Engineer: The target is Hcp from Yersiniaceae, the tube protein of the type VI secretion system. Its sequence is: MMFAYMWLKDENGEPVPGSVKEAGKEGSCEILGMDYDIGISANHDVQPPVLTRRRGPVHVEKPLDRATPWLQEAIDTGRKLGEIKIMCYRNEKARQEDQPFSMTFTGVQLTSIFVNIGPGFENGTPPHSMLETLGFRYDAFIWKDEQGDVVYEDPGDENPGEAA

The starting design, an 86-residue minibinder, is: DIVKELIEKVREKLKEKDIIVVNYEDLKGKRVPVVLKGENILERLEKVLEELVNEGLEFIIMIFYGDDITAFIFINGKIYMFEIKN

Where does it sit?

Analyst: Its sheet covers the target's helical residues T68, P69, Q72 and E73 and strand residues F114, I117 and M130, with loops bearing S19, K21 and R66 alongside. Every structure and outcome here is a computed prediction, not an assay result.

Engineer: Binder P33 rests against target Q72. Does P33S give the target a stronger partner?

Analyst: No, an equivalent one is predicted. Serine keeps the contact and adds a hydrogen bond to Q72, which may merely replace one with water. Proline stays.

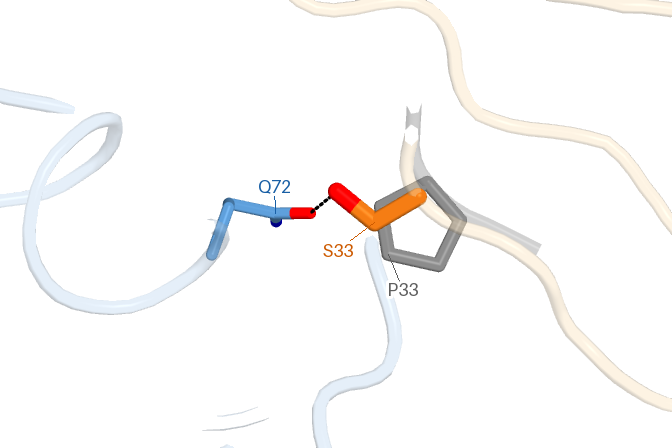
P33S beside target Q72, with the old side chain gray, the new one orange and target residues blue. Dashes in these pictures mark polar contacts in a single prediction; the text counts only contacts that most of the models share.

Engineer: G66, in a binder loop, only grazes target R66. Is G66A likely to hurt?

Analyst: No, predicted binding stays about the same. Alanine also just brushes R66, so its methyl group seems to add nothing. Glycine stays.

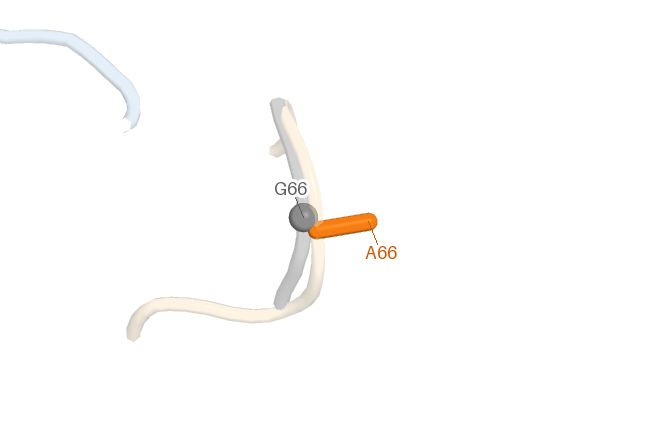
G66A, with no target residue near enough to draw.

Engineer: Back to binder P33, against target Q72. Does P33K improve binding, or is it a liability?

Analyst: It's a predicted liability, and the mutant has no reliable placement. Since serine is tolerated, lysine's length or charge is a likelier problem than losing proline.

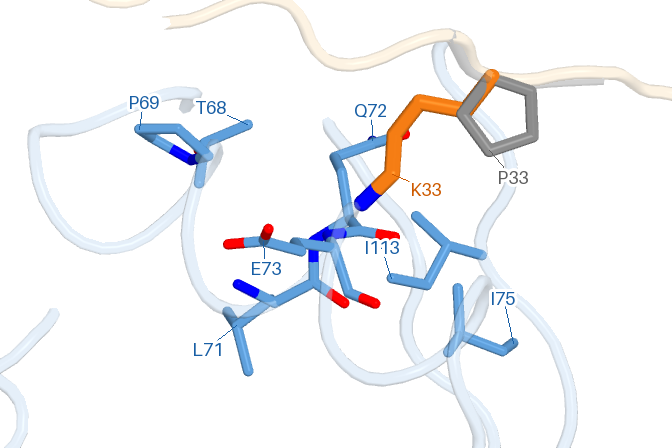
P33K overlaid on the parent's pose, near target P69, Q72 and E73.

Engineer: Binder F64 lies on target T68 and P69. Is binding better after F64E, or not?

Analyst: It's predicted to be far worse, with no convincing pose. Glutamate probably sacrifices the ring's nonpolar packing and puts a charge where water is scarce.

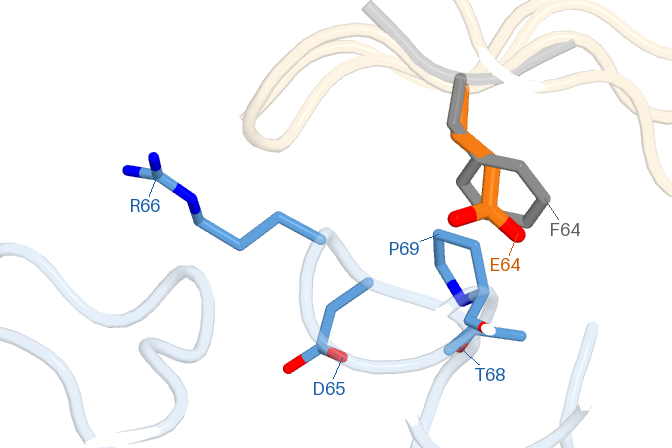
F64E overlaid on the parent's pose, near target D65, R66, T68 and P69.

Engineer: Binder G66 hardly reaches target R66. Would G66Y hurt how the binder sticks?

Analyst: Yes, it's predicted to hurt badly, leaving the placement uncertain. The contacts don't explain it, though the loop may accommodate a methyl group but not a large ring.

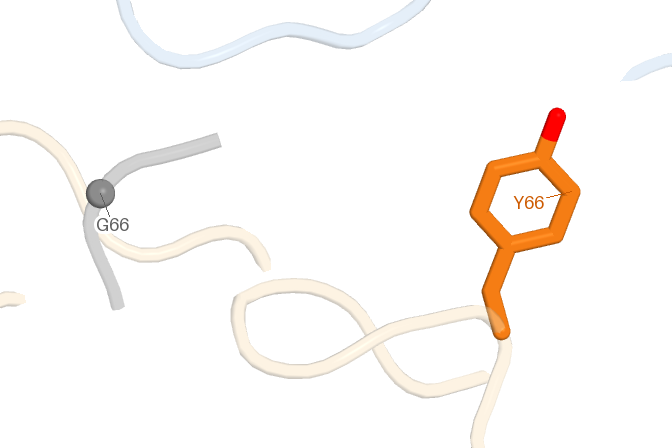
G66Y overlaid on the parent's pose, with no target residue near enough to draw.

Engineer: A71, on the binder's fourth strand, touches target M130. How does A71R look?

Analyst: Poor: predicted binding deteriorates sharply, and no dependable pose emerges. A long, charged side chain probably cannot fit this nonpolar spot.

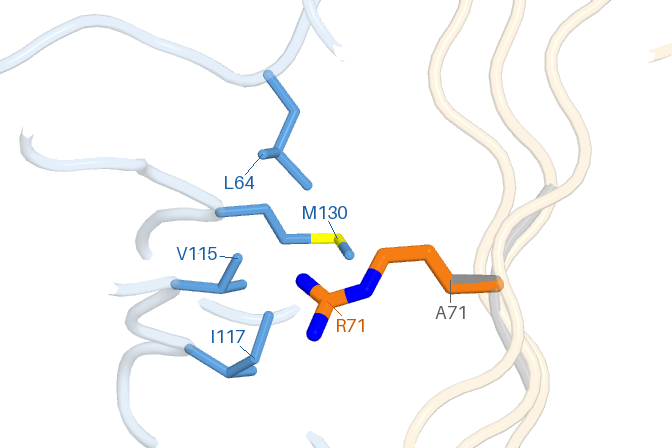
A71R overlaid on the parent's pose, among target L64, V115, I117 and M130.

Engineer: N23, on the binder's first strand, hydrogen-bonds to target Q72. Does N23K make a stronger partner?

Analyst: Yes, a stronger one is predicted, so this mutant becomes the parent sequence. Lysine keeps the hydrogen bond and also lies against Q72. That added packing from its longer chain may explain the gain.

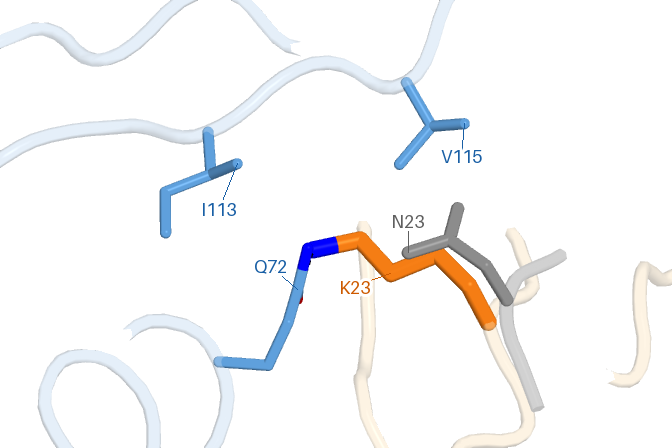
N23K near target Q72, I113 and V115.

Engineer: Binder R31 leans on target F114. Is R31E likely to harm the interaction?

Analyst: No, it's expected to stay much the same. Glutamate still touches F114 and hydrogen-bonds to the target's V115 backbone. Binder K23 gains contact with V115, while binder D67 loses its salt bridge to target R66. These shifts may cancel, and arginine stays.

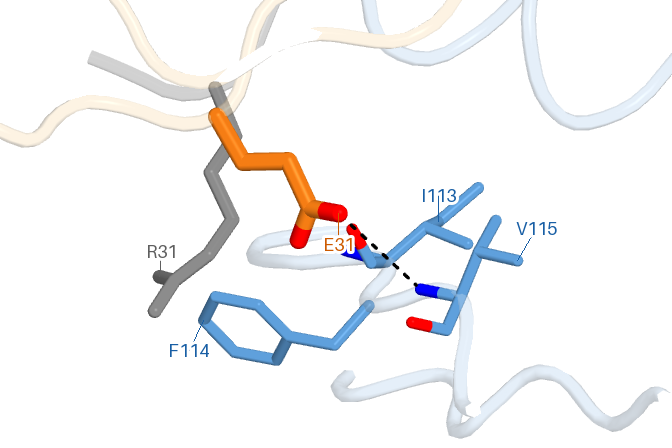
R31E near target I113, F114 and V115.

Engineer: Binder V21 nestles against target P69 and Q72. Is V21R an improvement or a liability?

Analyst: A severe predicted liability, without a trustworthy pose. Compact valine suits this close contact with the helix, whereas arginine probably crowds it and buries a charge.

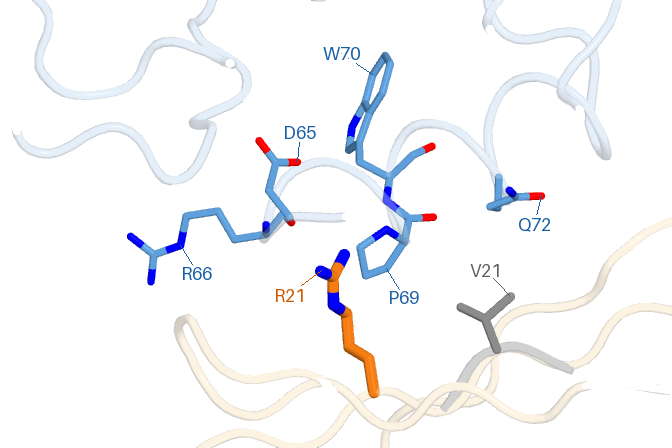
V21R overlaid on the parent's pose, near target P69, W70 and Q72.

Engineer: F82, on the binder's fifth strand, contacts target F121, P126, P127 and M130. Is binding better after F82R?

Analyst: Better, yes, in the prediction, and R82 joins the parent sequence. Arginine lies along target I117, G120, T125 and M130, and hydrogen-bonds to S129 and the G118 backbone. Binder M62 gains contact with target V115, and binder I69 with M130, while binder I73 and Y80 lose target F121 and E122, respectively. A long chain with a polar tip plausibly suits this mix of nonpolar surface and exposed backbone.

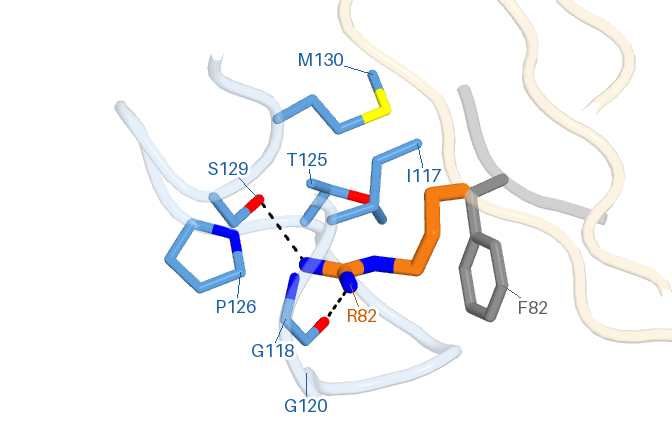
F82R among target I117, G118, G120, T125, S129 and M130.

Engineer: Binder I75 has no lasting target contact in this parent. Would I75K hurt?

Analyst: No, it's actually predicted to help, and K75 enters the parent sequence. Lysine makes no lasting contact either, so contacts don't explain the gain. It might suit an exposed position better, or complement the target's overall negative charge.

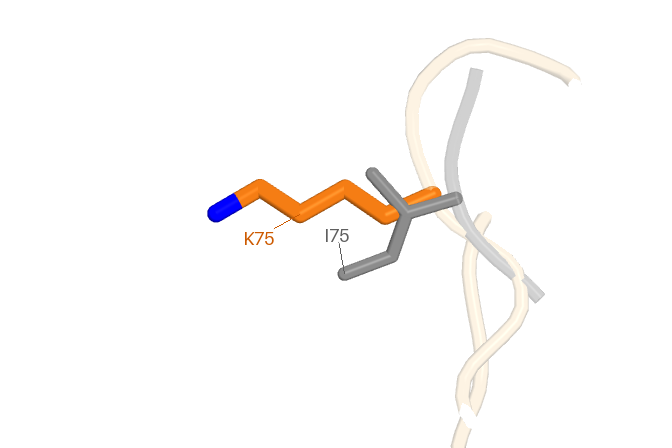
I75K, with no target residue near enough to draw.

Engineer: K37, in a binder loop, forms a salt bridge with target E73. How does K37R look?

Analyst: Unremarkable, with predicted binding about unchanged. Arginine forms the same bridge, so either positive side chain seems adequate. Lysine stays.

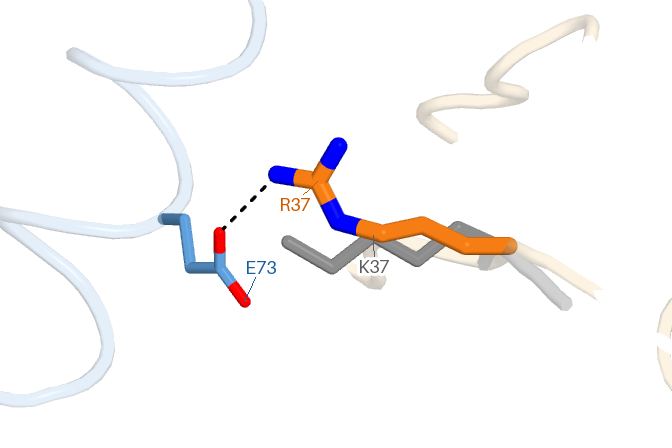
K37R beside target E73.

Engineer: In this parent, binder K23 lies against target Q72 and hydrogen-bonds to both it and the I113 backbone. Does K23E make a stronger partner?

Analyst: No, a far weaker one is predicted. Glutamate instead touches target V115 and hydrogen-bonds to its backbone, a bond binder R31 also gains. Losing Q72 and I113 probably outweighs this, and glutamate cannot replace lysine as a donor to a backbone carbonyl.

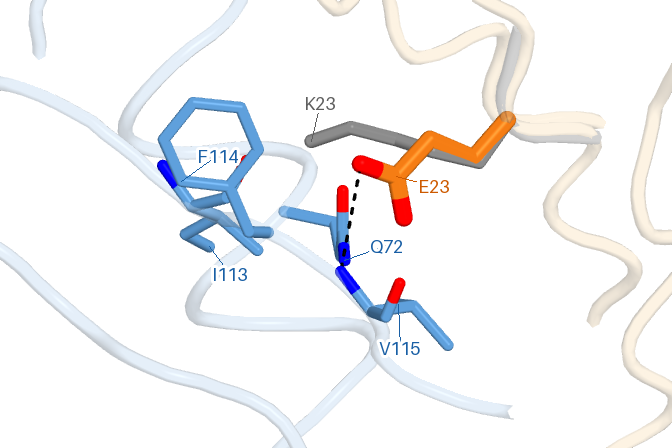
K23E near target Q72, I113, F114 and V115.

Engineer: Binder E83 only skims target M130. Is E83Q likely to hurt?

Analyst: No, the modelled interaction is about the same. Glutamine is just as peripheral, though binder Y80 picks up target F121. The charge here seems unimportant, and glutamate stays.

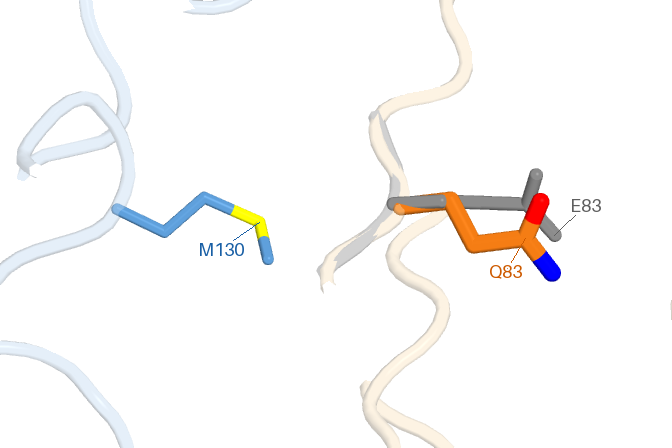
E83Q near target M130.

Engineer: Return to binder K23, bonded to target Q72 and the I113 backbone. Does K23F improve binding, or is it a liability?

Analyst: It's a major predicted liability. The ring settles on target F114 and V115 but cannot make lysine's hydrogen bonds, and binder P33 loses a contact with target D76. Like glutamate, phenylalanine gives up Q72, which suggests that this contact matters more than new packing nearby.

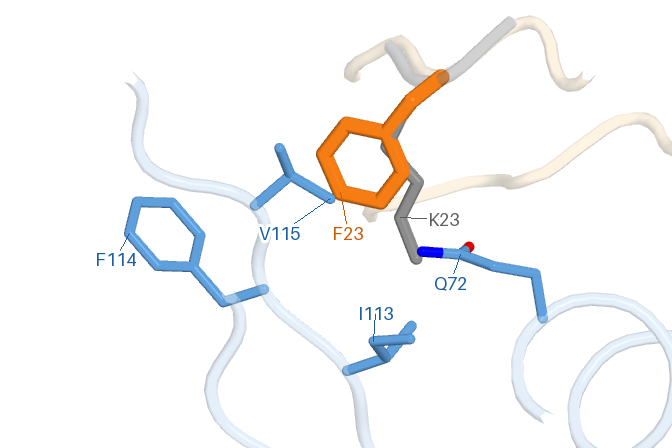
K23F near target Q72, I113, F114 and V115.

Engineer: Binder R31 still leans on target F114. With R82 and K75 now present, is binding better after R31E?

Analyst: Not better; predicted binding is again about unchanged. Glutamate keeps the F114 contact, while binder R82 loses target I117. Position 31 appears to tolerate either charge, and arginine stays.

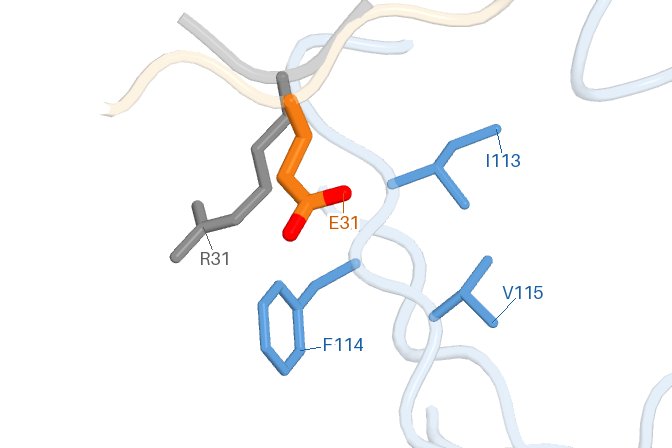
R31E in the updated parent, near target I113, F114 and V115.

Engineer: Which design is best overall?

Analyst: The one carrying N23K, F82R and I75K. Its modelled interface is confident, and it is predicted to bind far better than the start. Its sequence is: DIVKELIEKVREKLKEKDIIVVKYEDLKGKRVPVVLKGENILERLEKVLEELVNEGLEFIIMIFYGDDITAFIFKNGKIYMREIKN

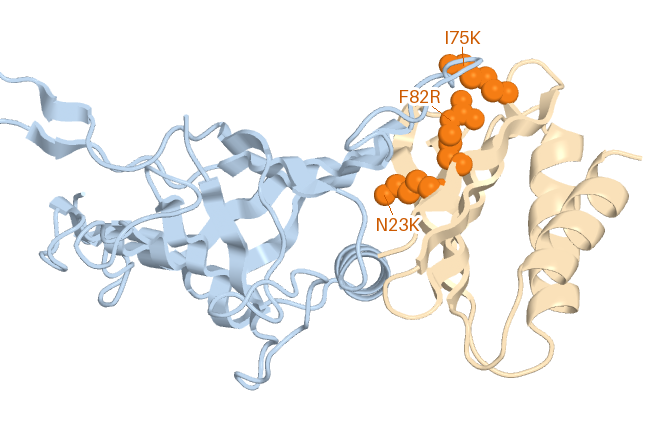
The final complex, with the target pale blue, the binder pale orange and substituted side chains as orange spheres.

Engineer: What does this target want from a binder?

Analyst: The predictions favor close nonpolar packing on the target's helix, with binder V21 and F64 over P69, and a small residue at binder position 71. Binder I60, M62, I69, I73 and I84 cover the target's V115, I117 and M130 patch, though no mutant tests them.

They also favor lysine at binder position 23, reaching target Q72 and the I113 backbone, and arginine at 82. In the final model R82 packs against target I117 and M130 without its earlier hydrogen bonds, so those are less certain. Lysine is preferred over isoleucine at binder position 75, for unclear reasons.

At the edges, lysine or arginine at binder position 37 pairs with target E73, and binder D67 pairs with target K21 and R66. Binder positions 31 and 83 tolerate the changes tried, while 33 and 66 accept small side chains. The substitutions to avoid are arginine at 21 or 71, glutamate at 64, lysine at 33, tyrosine at 66, and glutamate or phenylalanine at 23.